Scientist: What surface of the target, a DUF3562 domain-containing protein, does this 84-residue minibinder cover?

The target sequence is: MEDTEKHDTIAKVSDLLAARYPDAPRPLVVRVVTEEYETLDAGRIRTYIPTLVEHGARNKLHREFARRNRET

The starting binder is: SKKREKAKKKLLKKLKRLKKKAKDKDIIEIIDRLIAKLKRVEDDEGVEILKNMANIIQNTPPKDVDKKLKEYNKEFEKRVKASN

Modelled complex:
């Protein structure tokens, strides 16, 4: 049986962040979210992981793709 | 940044205290992950999230911590979707 909880979390967080950063390529968003998940993936209780994954991945994407009203 | 580092130090102390008092192996493991993440946090929101998770662990019976963290995650997700 595949680890559906991990896959579901990555998909859900990736959808949220892709909507927030539409200029970010979807494969990059998924990769960033997956990497964050894997830094936290330990132990039996996983329910806190999505919040930390979303925050960490968002910070990384924000640095590169934050909407800015710059004309240069 | 000095204010954030003070807040991180205070939260780290709280997490270590909670770890010492905890008897549930799964809860101790969560606390260790929060401690590790706290050391790498560089923004006020990250400190706030970890503080809220520590408060849940502190104020919630161990059998209910999993459920409460899940509820916090759903609330956080809604906030991100609705961000102003």
């Amino acid at each position: 049986m595949e680890d559906t909880e991990k896959h579901d979390t990555i998909a859900k967080v990736s959808d949220l962040l892709a909507a927030r950063y539409p200029d970010a390529p979807r494969p990059l968003v998924v990769r960033v979210v997956t990497e964050e998940y894997e830094t936290l993936d330990a132990g039996r209780i996983r329910t806190y992981i999505p919040t930390l994954v979303e925050h960490g991945a968002r910070n990384k994407l924000h640095r590169e793709f934050a909407r800015r009203n710059r004309e240069t | 940044s000095k204010k954030r580092e003070k807040a991180k130090k205070k939260l780290l102390k709280k997490l270590k205290r909670l770890k010492k008092k905890a008897k549930d192996k799964d809860i101790i493991e969560i606390i260790d992950r929060l401690i590790a993440k706290l050391k790498r946090v560089e923004d006020d929101e990250g400190v706030e999230i970890l503080k809220n998770m520590a408060n849940i662990i502190q104020n919630t019976p161990p059998k209910d911590v999993d459920k409460k963290l899940k509820e916090y995650n759903k609330e956080f997700e809604k906030r991100v979707k609705a961000s102003n």

Colleague: Mainly a target loop including R44, I45 and T47, and the helical stretch from Y48 to N59. Binder helices 2, 3 and 4 lie across it. All structures and outcomes here are computed predictions, untested by experiment. Each variant mutates the binder and is compared with the parent, the best design so far.

Scientist: Would you expect L34R to help the binder engage the target?

Colleague: No, it should hinder engagement severely. L34, in helix 2, only grazes target Y48 and L52, and with arginine the binder cannot be placed reliably. A long, charged side chain probably fits poorly beside that hydrophobic patch.

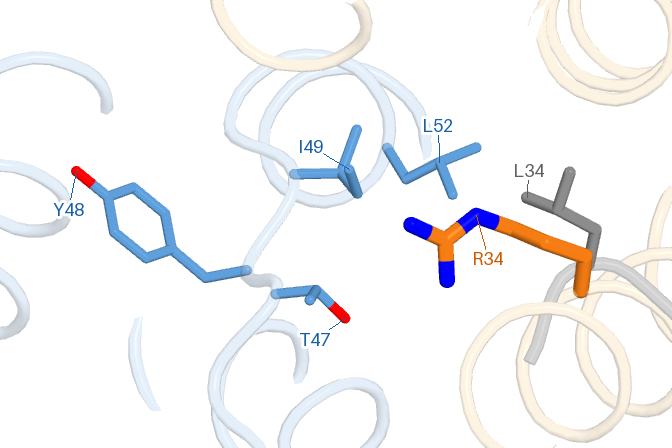
L34R near target T47, Y48, I49 and L52, with the old side chain gray, the new one orange and target residues blue. These views use one predicted model apiece and draw its polar contacts as dashes; the description keeps to bonds found in a majority of the models.

Scientist: Briefly: I49Y and binding?

Colleague: Predicted to impair it greatly. Binder I49, in helix 3, rests against target T51 and H55. Tyrosine leaves the binding arrangement uncertain, perhaps because its ring is too large for that space.

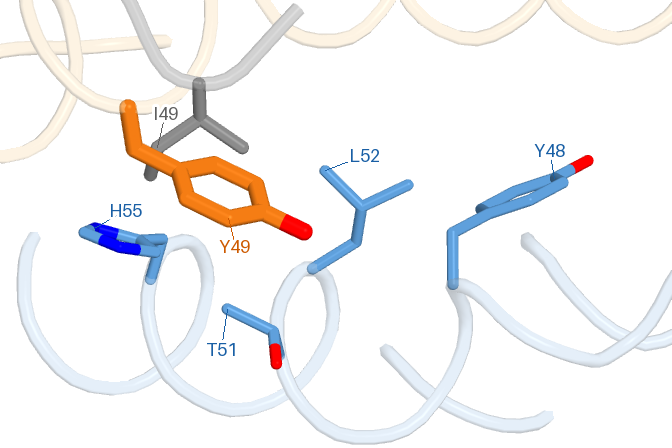
Binder mutation I49Y with target Y48, T51, L52 and H55.

Scientist: Explain what I30Y does to binding.

Colleague: It impairs predicted binding. I30, in helix 2, lies against target I45 and Y48. The variant has no dependable placement, so crowding by the ring is only an inference.

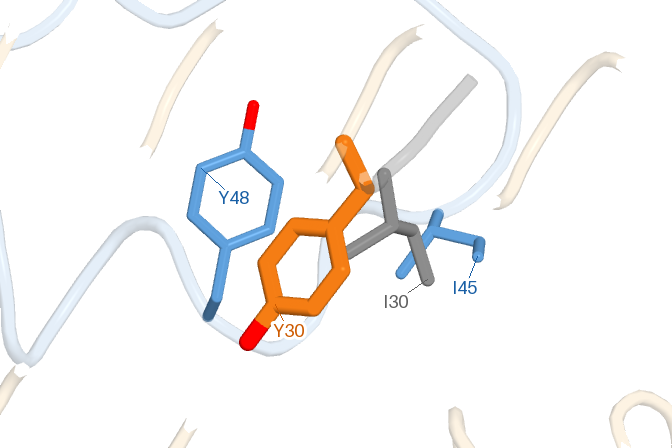
I30Y with target I45 and Y48.

Scientist: Would you expect L34N to help?

Colleague: No, predicted engagement seems unaffected. Asparagine skims target Y48 and L52 as leucine does, and binder S83 gains a hydrogen bond to target R20. Since a polar residue is tolerated, arginine's problem is probably length or charge.

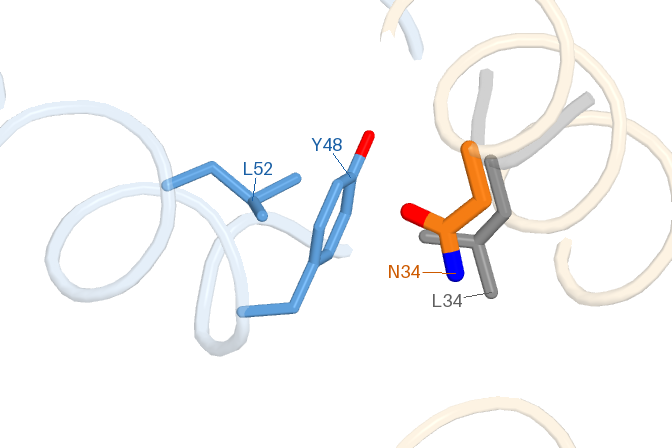
L34N with target Y48 and L52.

Scientist: In brief, D43F and binding?

Colleague: Expected to impair it badly. D43, in a binder loop, hydrogen-bonds to target H55 and N59. Phenylalanine's side chain cannot make such bonds, which may be why no convincing complex emerges.

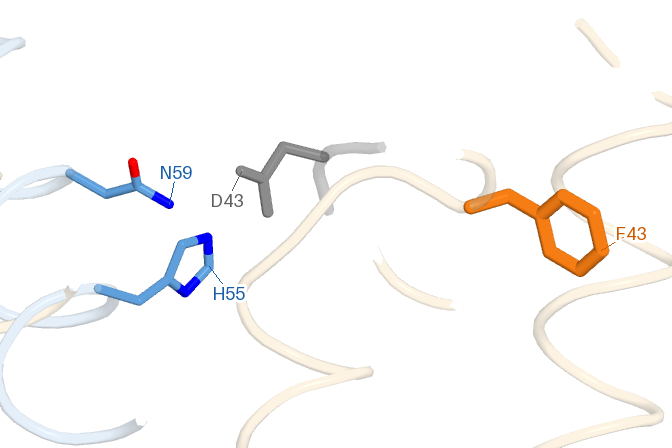
D43F laid onto the parent's pose, with target H55 and N59.

Scientist: Explain what I30V does.

Colleague: It enhances predicted binding, and this variant becomes the parent. Valine keeps the contacts with target I45 and Y48, while binder L34 now settles against Y48. Trimming a carbon may let helix 2 sit more snugly, consistent with tyrosine's poor showing here.

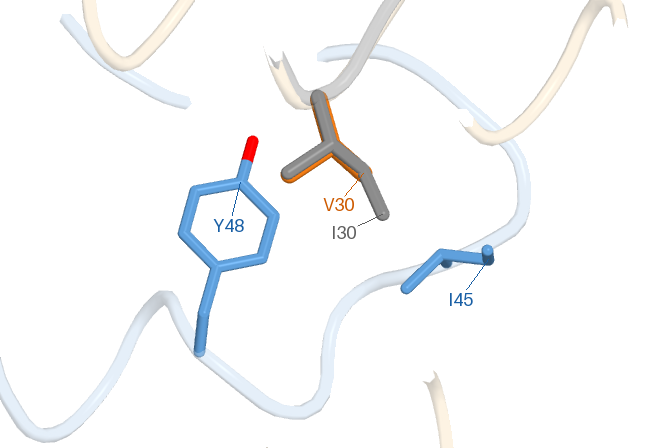
I30V with target I45 and Y48.

Scientist: Should N84E help the binder engage?

Colleague: No, modelled engagement is about the same. The binder's terminal asparagine leans on target R20, whereas glutamate hardly reaches it despite the opposite charge. Binder K81 also leaves target L16, suggesting these peripheral contacts matter little.

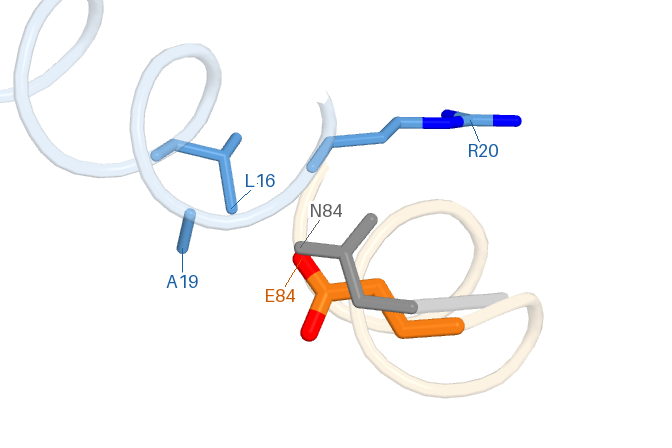
N84E with target L16, A19 and R20.

Scientist: Briefly: K70L and binding?

Colleague: No clear effect is predicted. Either residue, in helix 4, lies against target T47, so leucine probably stands in for lysine's hydrocarbon stem. Binder I49 also regains target T51, a contact that comes and goes among variants.

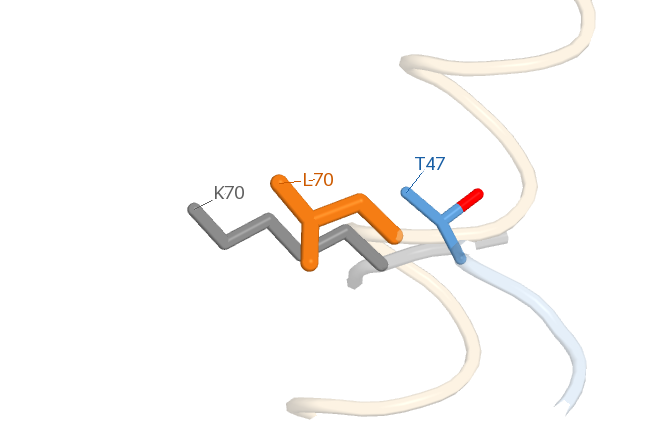
K70L with target T47.

Scientist: Explain what R40Q does to binding.

Colleague: It leaves predicted binding about the same. R40, in helix 2, forms a salt bridge with target E36, while glutamine makes no lasting target contact. That bridge appears dispensable.

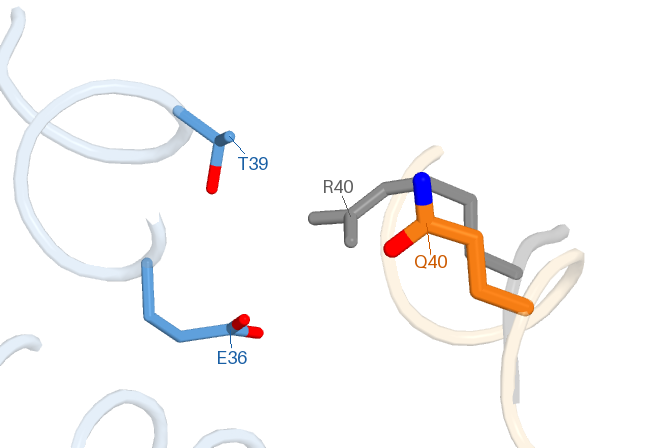
R40Q with target E36 and T39.

Scientist: Would you expect K37I together with E77L to help?

Colleague: No, computed engagement seems unaffected. In helix 2, I37 gives up lysine's salt bridge to target E36, keeps L52 and adds L40. In helix 4, L77 trades a salt bridge to target K12 for contact with E54. New packing may offset the lost charge pairs, but neither mutation is seen alone.

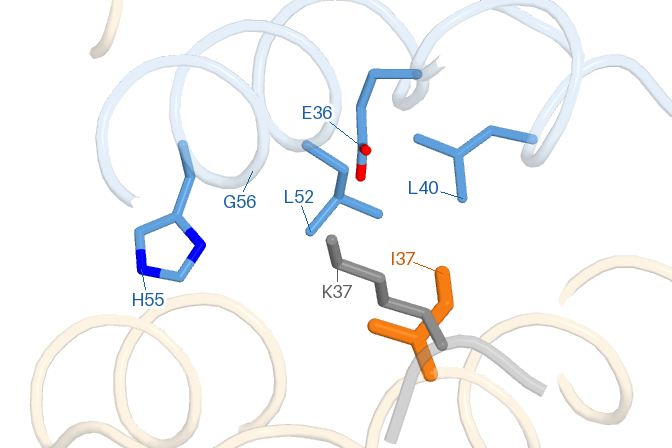
K37I with target E36, L40, L52, H55 and G56.

Scientist: Briefly: D26Q plus G46I, and binding?

Colleague: Predicted to impair it greatly. Q26, in helix 2, stays against target R44 and I45 but loses aspartate's salt bridge to R44. In helix 3, glycine's backbone hydrogen bond to target H55 gives way to isoleucine pressing on that ring. Binder D43 also loses its hydrogen bond to H55, and binder K37 and M53 part from target L52 and T51, respectively. Lost charge, added bulk or both could be responsible.

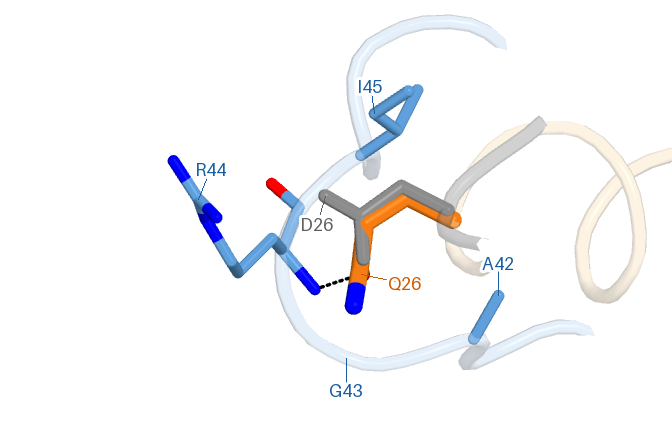
D26Q with target A42, G43, R44 and I45, the parent laid onto the variant's pose.

Scientist: Explain what L69Y does.

Colleague: It sharply impairs modelled binding. L69, in helix 4, nestles against target Y48, and with tyrosine the binder's position becomes uncertain. There may be no room for a larger ring with a polar tip.

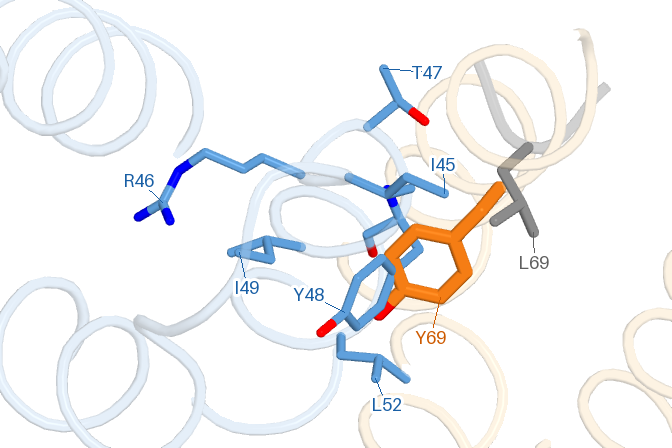
L69Y laid onto the parent's pose, with target I45, R46, T47, Y48, I49 and L52.

Scientist: Would you expect F76Y to help engagement?

Colleague: Yes, it should help, and this variant becomes the parent. The ring, in helix 4, still lies against target T51 and E54, and now there are hydrogen bonds to E54 and R58. The added hydroxyl probably finds polar partners without sacrificing packing. Elsewhere, binder N84 gains a hydrogen bond to target R20.

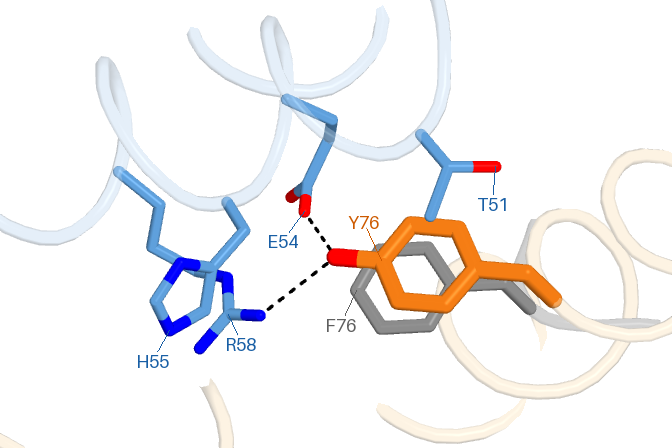
F76Y with target T51, E54, H55 and R58.

Scientist: In short, I49V and binding?

Colleague: Expected to impair it severely. Isoleucine sits against target T51 and H55, but valine only brushes T51 and L52. The hydrogen bonds from binder Y76 to target E54 and binder N84 to target R20 also disappear. With tyrosine faring badly too, this position seems to need a closely matched size.

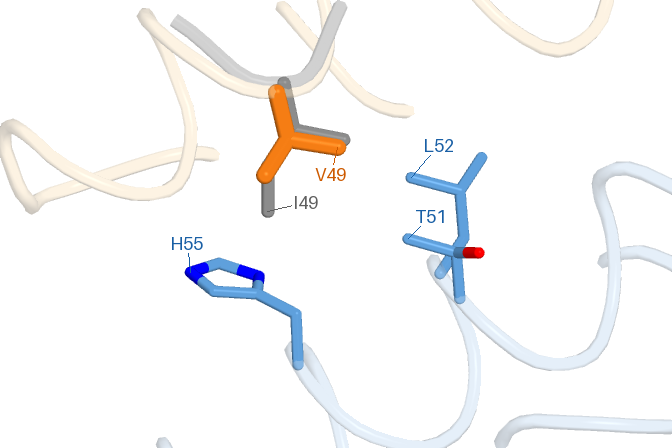
Binder mutation I49V with target T51, L52 and H55.

Scientist: Explain what K70L does in the current parent.

Colleague: It again leaves predicted binding essentially unchanged. Leucine keeps the contact with target T47 and adds a backbone hydrogen bond to it, while binder N84 loses its bond to target R20. The parent keeps lysine.

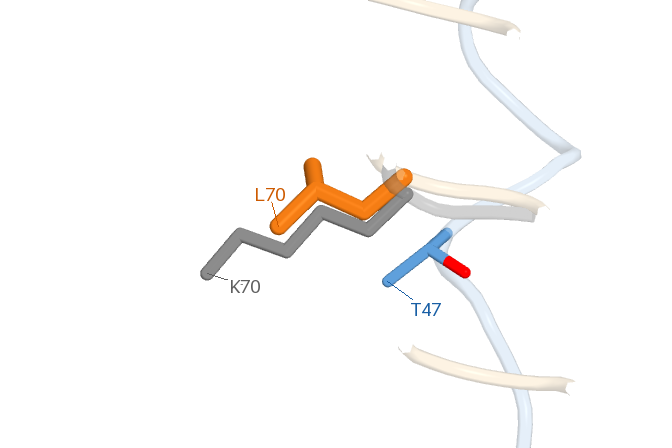
K70L with target T47.

Scientist: Would you expect E29S with E77M to help?

Colleague: Yes, they should help, and both pass into the parent. E29, in helix 2, contacts target A42 and hydrogen-bonds to the backbone of G43, while serine scarcely reaches either. M77 exchanges the salt bridge to target K12 for nonpolar contact with P50. Binder N73 gains a hydrogen bond to the backbone of target T51, and binder R40 one to target T39. Helix 4 may seat better, but neither mutation can be credited alone.

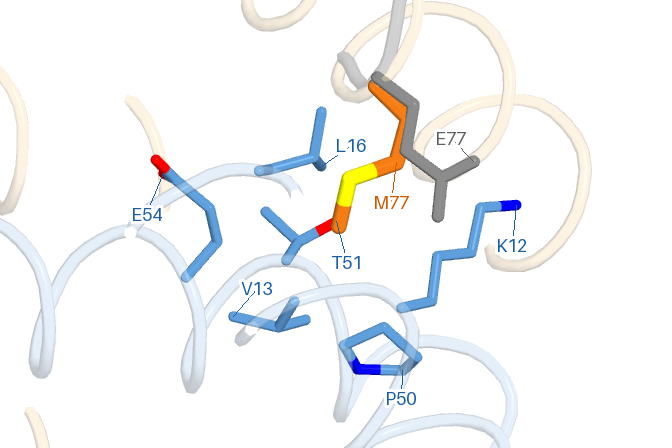
E77M with target K12, V13, L16, P50, T51 and E54.

Scientist: Briefly: L50W and binding?

Colleague: No appreciable effect is predicted, so leucine stays. Both side chains, in helix 3, meet target L52. Binder K37 gains contacts with target T39 and L40, while binder L34 loses target Y48 and binder R40 loses T39. The interface seems to absorb the bulk without net benefit.

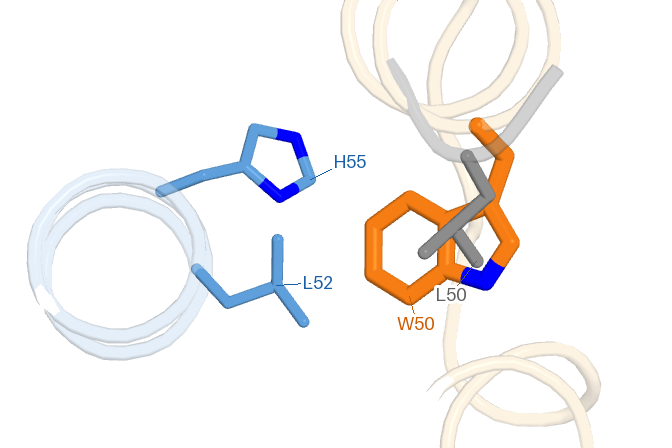
L50W with target L52 and H55.

Scientist: Which design comes out best overall?

Colleague: The one carrying E29S, I30V, F76Y and E77M. It is predicted to bind far better than the start, with a confidently modelled interface.

Its sequence is: SKKREKAKKKLLKKLKRLKKKAKDKDIISVIDRLIAKLKRVEDDEGVEILKNMANIIQNTPPKDVDKKLKEYNKEYMKRVKASN

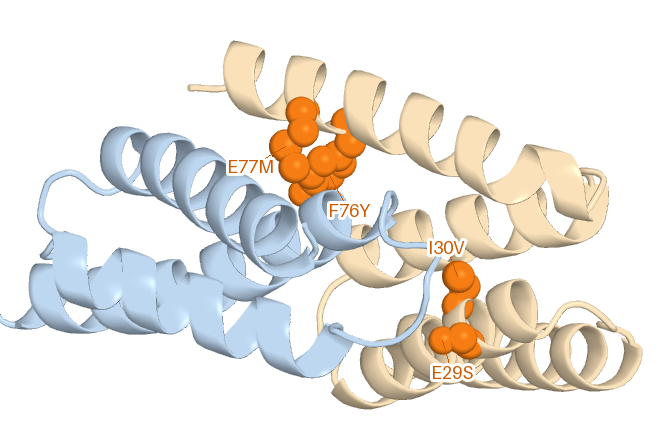
The final complex, with the target pale blue, the binder pale orange and side chains that differ from the start as orange spheres.

Scientist: So what does this target want from a binder?

Colleague: The predictions favor closely fitted hydrophobic side chains over target I45, Y48, T51, L52 and H55. On the binder, that means valine at 30, isoleucine at 49 and leucine at 69, alongside M53, whose role rests on contacts alone. Around that core they favor polar partners: aspartate at 43 for target H55 and N59, and tyrosine at 76 for target E54 and R58.

They also favor binder S29 with M77, and keeping D26 for target R44 with G46 beside target H55, though each pair is judged only together. Binder positions 40, 50, 70 and 84 tolerate the replacements tried. The changes to avoid, by these predictions, are tyrosine at 30, 49 or 69, valine at 49, arginine at 34 and phenylalanine at 43.